The target was vegetative incompatibility protein HET-E-1 from Ceratocystis lukuohia.

Target sequence: MPPQTWLSKEEETKRHQAEVENTLPGTLVAYSDGSKDASGNAGAGWAIIEDGATREVYHIALGKWMEVADADAVGALEATKRATACEGAREIRLCLDNRGVVDRLRNAATKNSTSEESVDETRRILKVWADKTPGRLARVL

Starting binder sequence: MPSRRDWVRLPPPLTMLLVKIAAHLGMPSGGETAREVFRRLAEILTPEREAELREKFGREDFDALLAIMEEAVR

All structures and binding outcomes here were predicted from modelled interfaces, not measured.

## Mutant 1

R4L+P12L+V37L sent predicted binding sharply downward from the starting design, the first template. In that template, binder R4 formed salt bridges with target E50 and D51, binder P12 nestled against target Q17, V20 and Y31, and binder V37 met target V57. The mutant could not be placed reliably, so the damage could not be traced to any one contact.

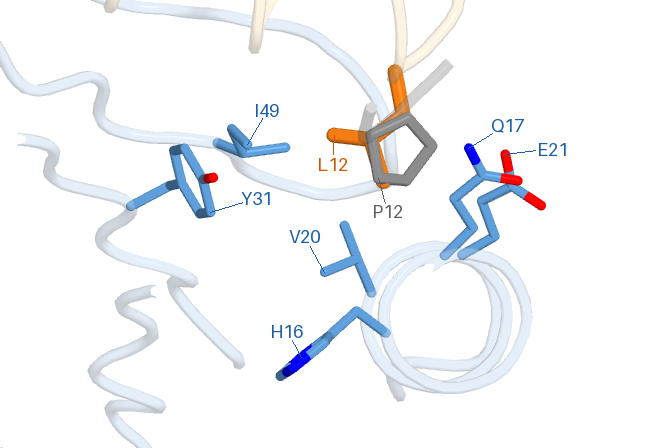
Binder P12L, with the old side chain gray, the new one orange, and target residues including Q17, V20 and Y31 blue. Dashes in these pictures mark polar contacts in a single prediction; the description keeps to bonds found in a majority of the models.

## Mutant 2

Swapping in P13G+S29G+A34Q gave a weaker predicted binder. Binder P13, in helix 1, had rested on target Q17, and loop residue S29 had only skimmed the surface. Binder A34, in helix 2, had lain against target T54 and shared a backbone hydrogen bond with target R55. Glutamine may have crowded that spot, but no dependable binding pose emerged to check this.

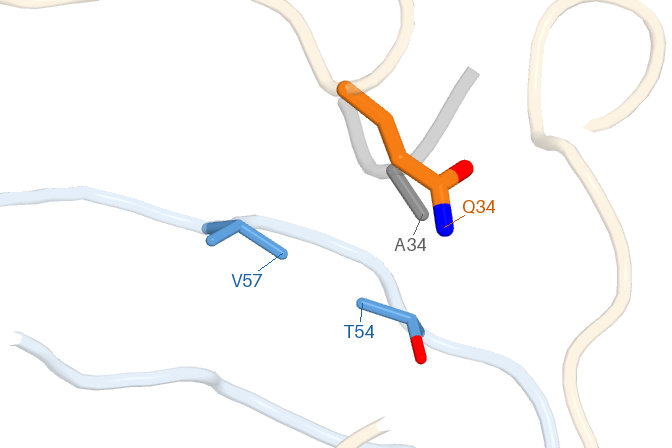
Binder A34Q beside target T54 and V57.

## Mutant 3

Carrying A22V+M27A+T33S, the binder was predicted to attach far more firmly, and it became the template. In helix 1, position 22 shifted its contact from target H59 to V57, a natural nonpolar partner for valine. Loop position 27 gave up its packing and backbone hydrogen bond with target H59, while strand position 33 stayed marginal. Binder M1 and P2 also gained contacts with target R55 and E56, respectively. No single mutation could be credited.

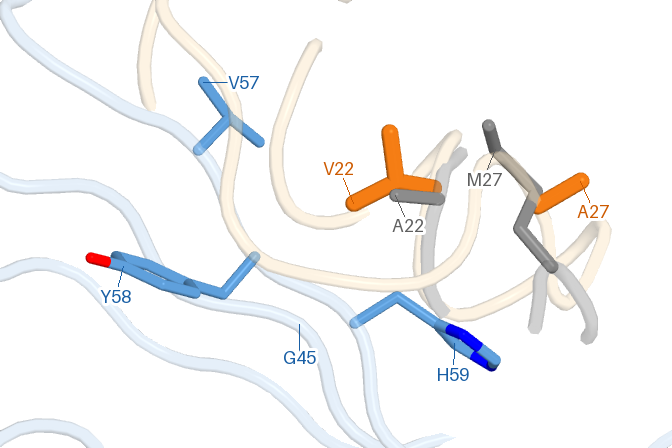
Binder A22V and M27A with target G45, V57, Y58 and H59.

## Mutant 4

With R4N+P12K+G30D, predicted binding fell steeply. Binder N4 lost the salt bridge to target D51, and binder K12 only grazed target Q17 and Y31, where proline had fitted against both, plus V20 and E21. Binder D30 remained peripheral. A flexible, charged lysine plausibly replaced the compact ring poorly, though the missing salt bridge could also have mattered.

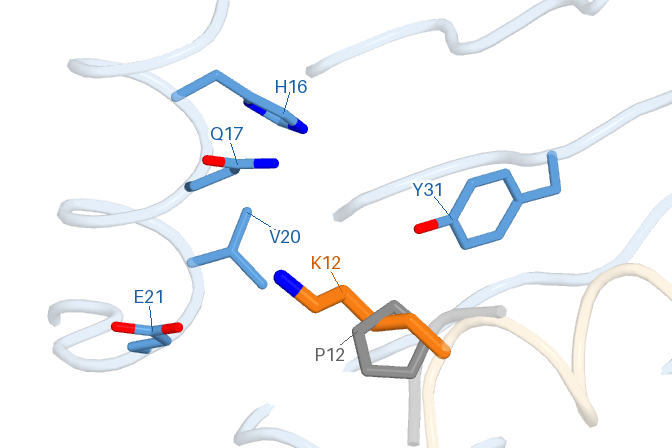
Binder P12K near target Q17, V20, E21 and Y31.

## Mutant 5

Introducing S33A alone produced a much weaker predicted binder. In the binder's strand, serine had made only glancing contact with target R55 and E56, and the mutant had no trustworthy pose, so contacts did not explain the loss. Since both threonine and serine were tolerated, a hydroxyl group may have supported the local fold.

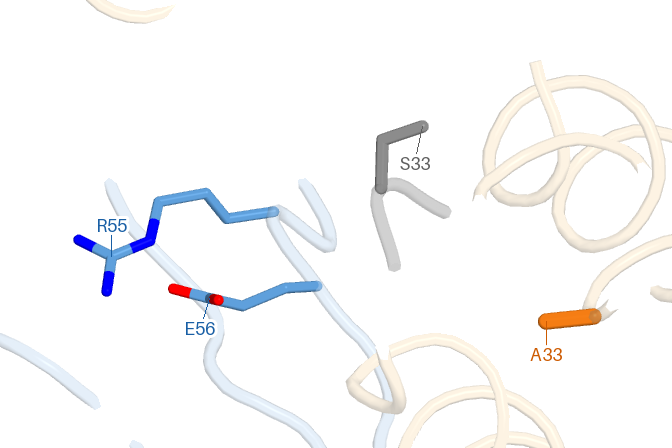
Binder S33A, laid onto the template's pose, beside target R55 and E56.

## Mutant 6

With P12T+A34L+V37I, the binder was expected to hold less firmly. Binder T12 kept target Q17 and V20 but lost E21 and Y31. Binder L34 reached target V57 but lost the backbone bond to target R55, while binder I37 preserved valine's contact. Gains elsewhere, including a hydrogen bond from binder H24 to target S35, evidently did not compensate.

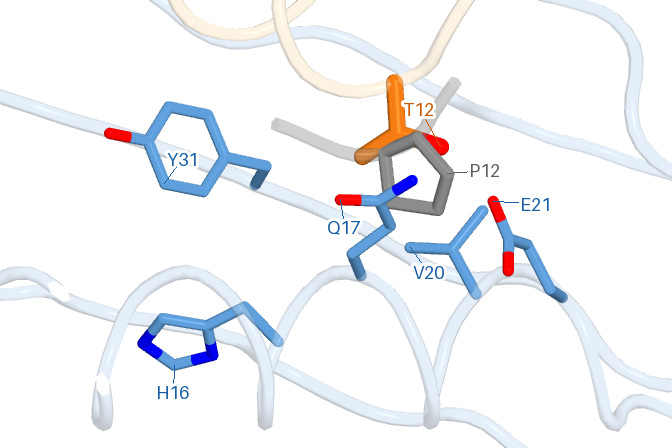
Binder P12T among target Q17, V20, E21 and Y31.

## Mutant 7

A34L by itself moved predicted binding downward. Leucine again touched target T54 and V57 without alanine's backbone bond to target R55, and the backbone bond between binder E32 and target V57 disappeared too. The larger side chain probably pried the two backbones apart, costing more than its extra nonpolar contact returned.

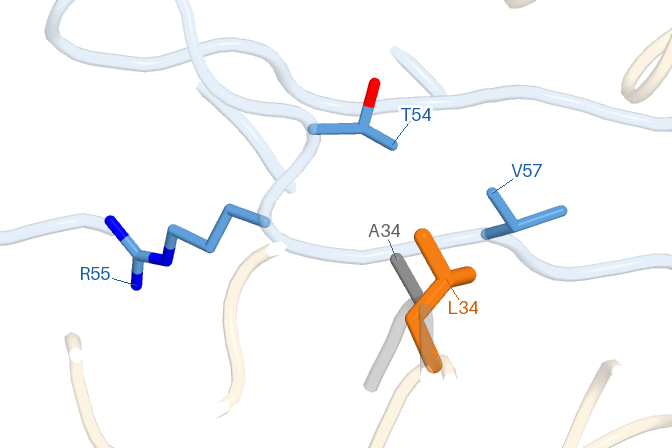
Binder A34L with target T54, R55 and V57.

## Mutant 8

Substituting R4L+P11E+G31L left a far weaker predicted binder. Binder L4 could not form the salt bridge to target D51, and binder E11, in the same loop, brought a negative charge near target E21. In the strand, binder L31 added contacts with target E56 and R82. Lost attraction and added repulsion may have outweighed that packing, and binder T15 also lost its hydrogen bond to target T54.

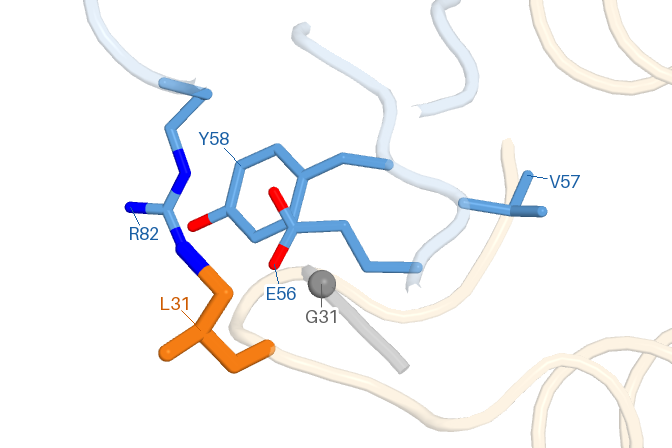
Binder G31L with target E56, V57, Y58 and R82.

## Mutant 9

Bearing P13E+V19A+A27V, the binder was modelled as attaching much less firmly. Binder V19, in helix 1, had covered target S32, D33, G45, W46 and A47, whereas alanine reached only W46. Binder E13 lost touch with target Q17, although binder V27 regained a backbone bond to target H59. Unfilled space at position 19 was a likely contributor, but that mutation was not tested alone.

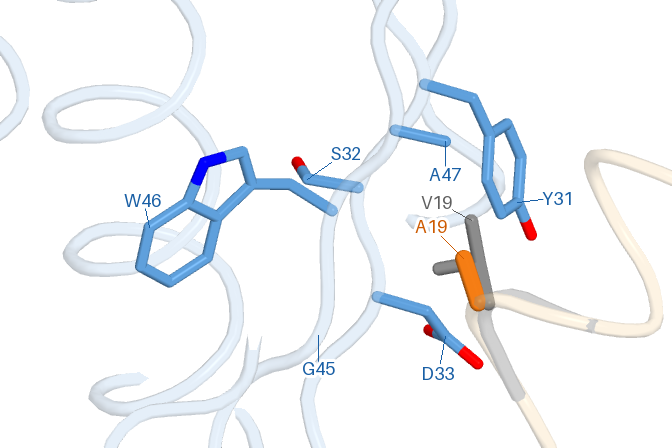
Binder V19A facing target S32, D33, G45, W46 and A47.

## Mutant 10

L25T shifted predicted binding upward, and this mutant became the template. Neither leucine nor threonine at this helix 1 position made lasting contact with the target. Neighbouring binder H24 gained contact with target D37, while binder T15 and L18 lost packing against target T54 and V57, respectively. The benefit was presumably indirect, and these changes did not clearly account for it.

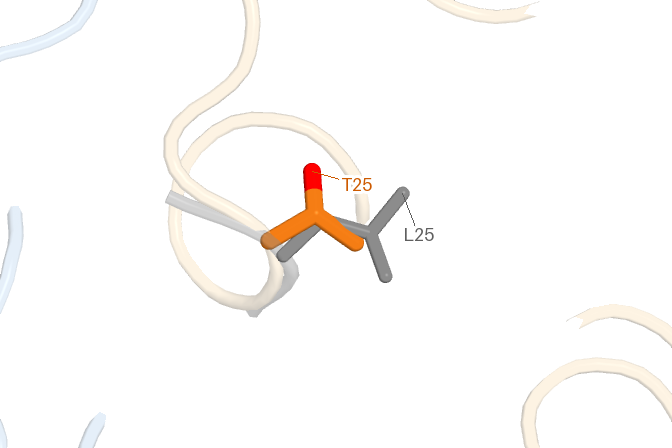
Binder L25T, with no target residue close enough to be drawn.

## Mutant 11

Swapping in V8L+G31S+A34V made the predicted binding much weaker. Binder L8 retained the loop's backbone bond to target T54, and binder S31 stayed at the fringe. Binder V34 still touched target T54 but lost the backbone bond to target R55. This echoed leucine and again suggested limited room at position 34, although the other mutations may have contributed.

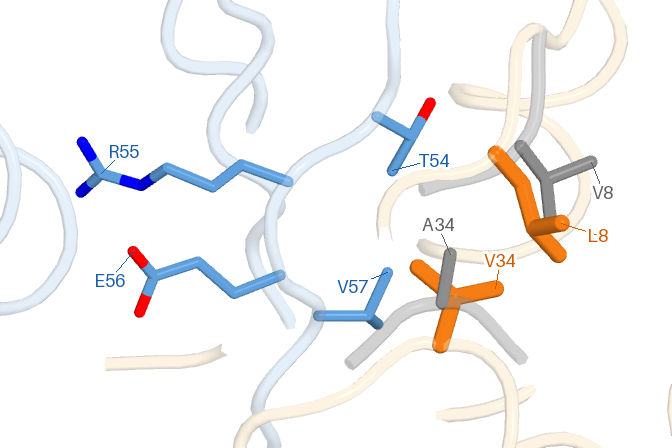
Binder A34V and V8L along target T54, R55, E56 and V57.

## Mutant 12

Carrying L10F+K20L+A23I, the binder was expected to grip far less firmly. Binder F10 settled against target T54, and binder I23 spread from target A44 onto S35, G43 and G45. Binder L20 still touched target D33 but lacked lysine's salt bridges to target D33 and D97. Binder V19 and V22 also lost contacts. Added nonpolar bulk apparently could not offset these losses.

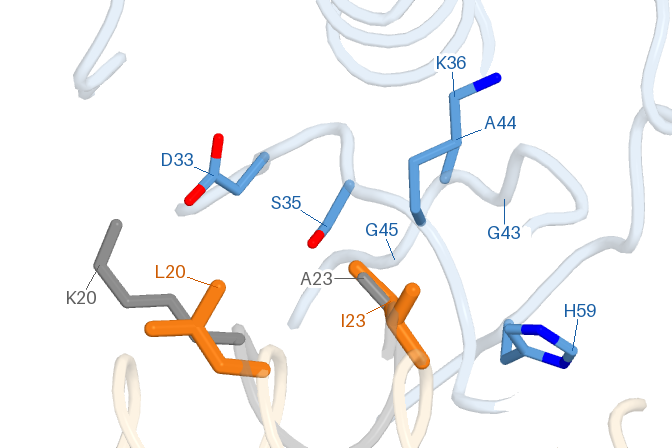
Binder A23I and K20L with target D33, S35, G43, A44 and G45.

## Mutant 13

For P13N+F38L+E43R, predicted binding rose, and all three mutations passed into the template. Binder P13 had by then only brushed target T13 and Q17, whereas asparagine lay against Q17 and hydrogen-bonded to it, as amide groups readily do. Nearby, binder P12, T15 and L18 regained packing. Positions 38 and 43, in helix 2, had no persistent target contact before or after. The new bond was a plausible cause, but indirect effects could not be excluded.

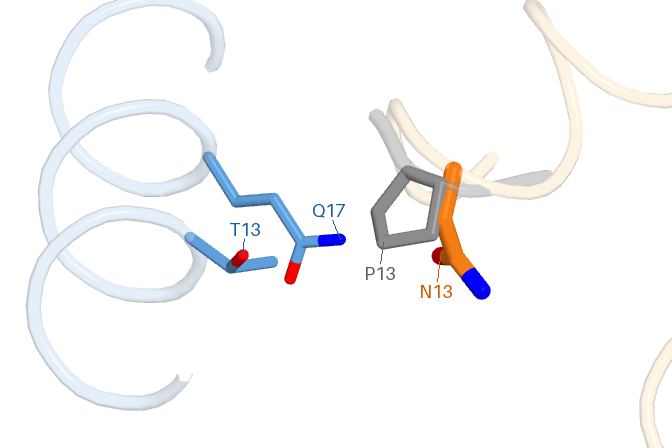
Binder P13N beside target T13 and Q17.

## Mutant 14

Introducing P2N+L18I+P28A yielded a weaker predicted binder. Binder N2 lost proline's contacts with target R55 and E56, and binder M1 also left target R55. Binder I18 kept leucine's contact with target V57. Binder A28 traded a backbone bond to target H59 for packing against target V57 and Y58. Removing the rigid prolines may have loosened both loops.

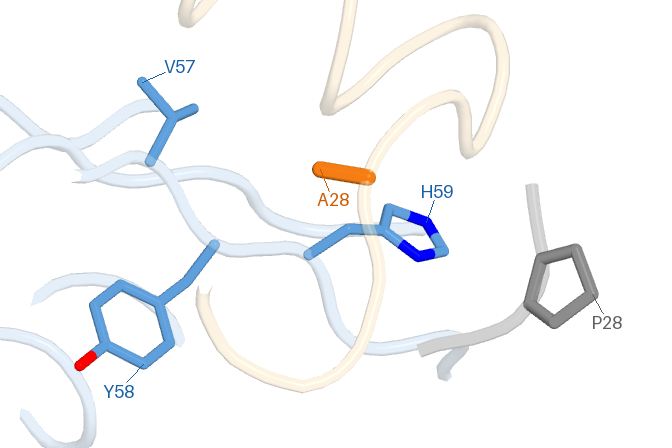
Binder P28A near target V57, Y58 and H59, with the old binder laid onto the new pose.

## Mutant 15

With K20N, the binder was predicted to attach less firmly. Asparagine, in helix 1, stayed against target D33 and formed a hydrogen bond to target Y31, but the salt bridges to target D33 and D97 were gone. A short, neutral side chain seemed only a partial substitute for a positive charge between two carboxylates.

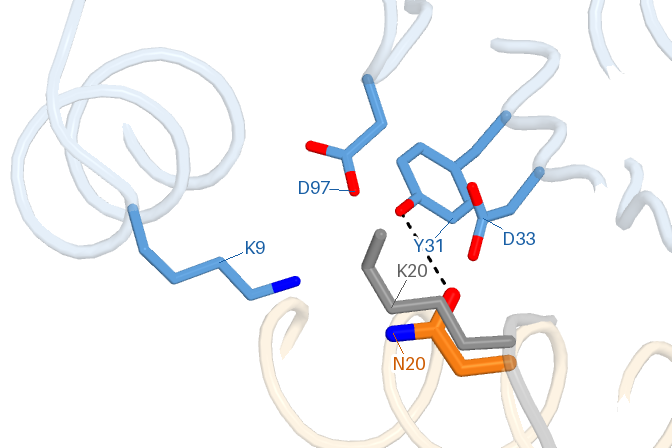
Binder K20N with target K9, Y31, D33 and D97.

## Mutant 16

K20I drove predicted binding sharply downward. Isoleucine touched target D33 but offered neither lysine's salt bridges nor asparagine's hydrogen bond, and binder H24, P28 and S29 lost contacts as well. Together with the asparagine and leucine mutants, this suggested that the acidic site preferred a positive charge and tolerated nonpolar side chains least.

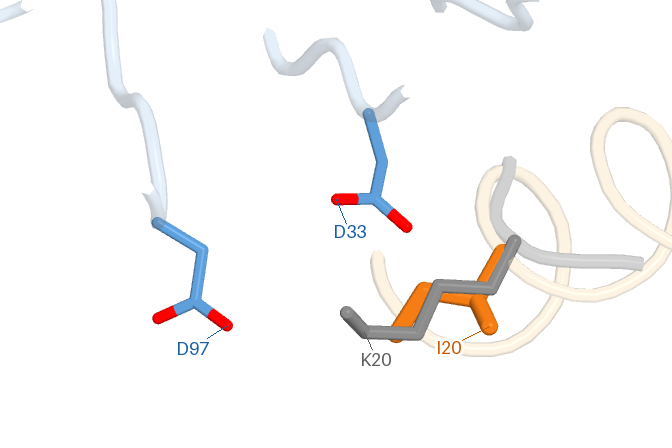
Binder K20I beside target D33 and D97.

## The final design and what the predictions favored

Mutant 13 was the best design overall, with far stronger predicted binding than the start. It carried P13N+A22V+L25T+M27A+T33S+F38L+E43R.

Final binder sequence: MPSRRDWVRLPPNLTMLLVKIVAHTGAPSGGESAREVLRRLARILTPEREAELREKFGREDFDALLAIMEEAVR

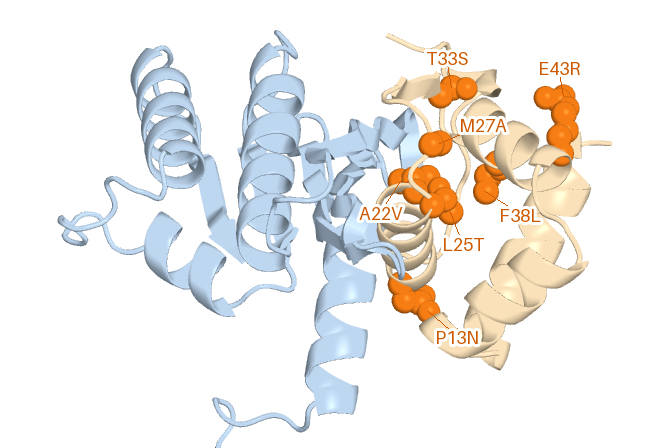
The final complex, with the target pale blue, the binder pale orange, and side chains that differ from the start as orange spheres.

The predictions favored a binder whose helix 1 presented modestly sized, mostly nonpolar side chains: P12 against target Q17, V20, E21 and Y31, T15 against target Y31, I49 and T54, V19 over the target surface around W46, and L18 and V22 against target V57. Polar partners bordered this patch. The best supported was binder K20, whose positive charge paired with target D33 and D97. Binder N13 and H24 added hydrogen bonds to target Q17 and S35, respectively, and loop residue R4 paired with target D51, though none of these three was tested alone.

The other main feature was backbone pairing, with binder V8, A34, E32 and G30 bonded to target T54, R55, V57 and H59, respectively. Here the predictions favored a small alanine at binder position 34 and a hydroxyl-bearing residue at 33. Outside direct contact, they preferred threonine to leucine at 25.

They disfavored removing the charge at binder position 20, enlarging position 34 and placing alanine at 33. Less certainly, because the mutations came in combinations, they also disfavored replacing binder R4 or P12, shrinking V19, removing the loop prolines P2 and P28, and putting an acidic side chain near target E21. Extra nonpolar contact repeatedly failed to improve predicted binding when a salt bridge or backbone pairing was lost with it.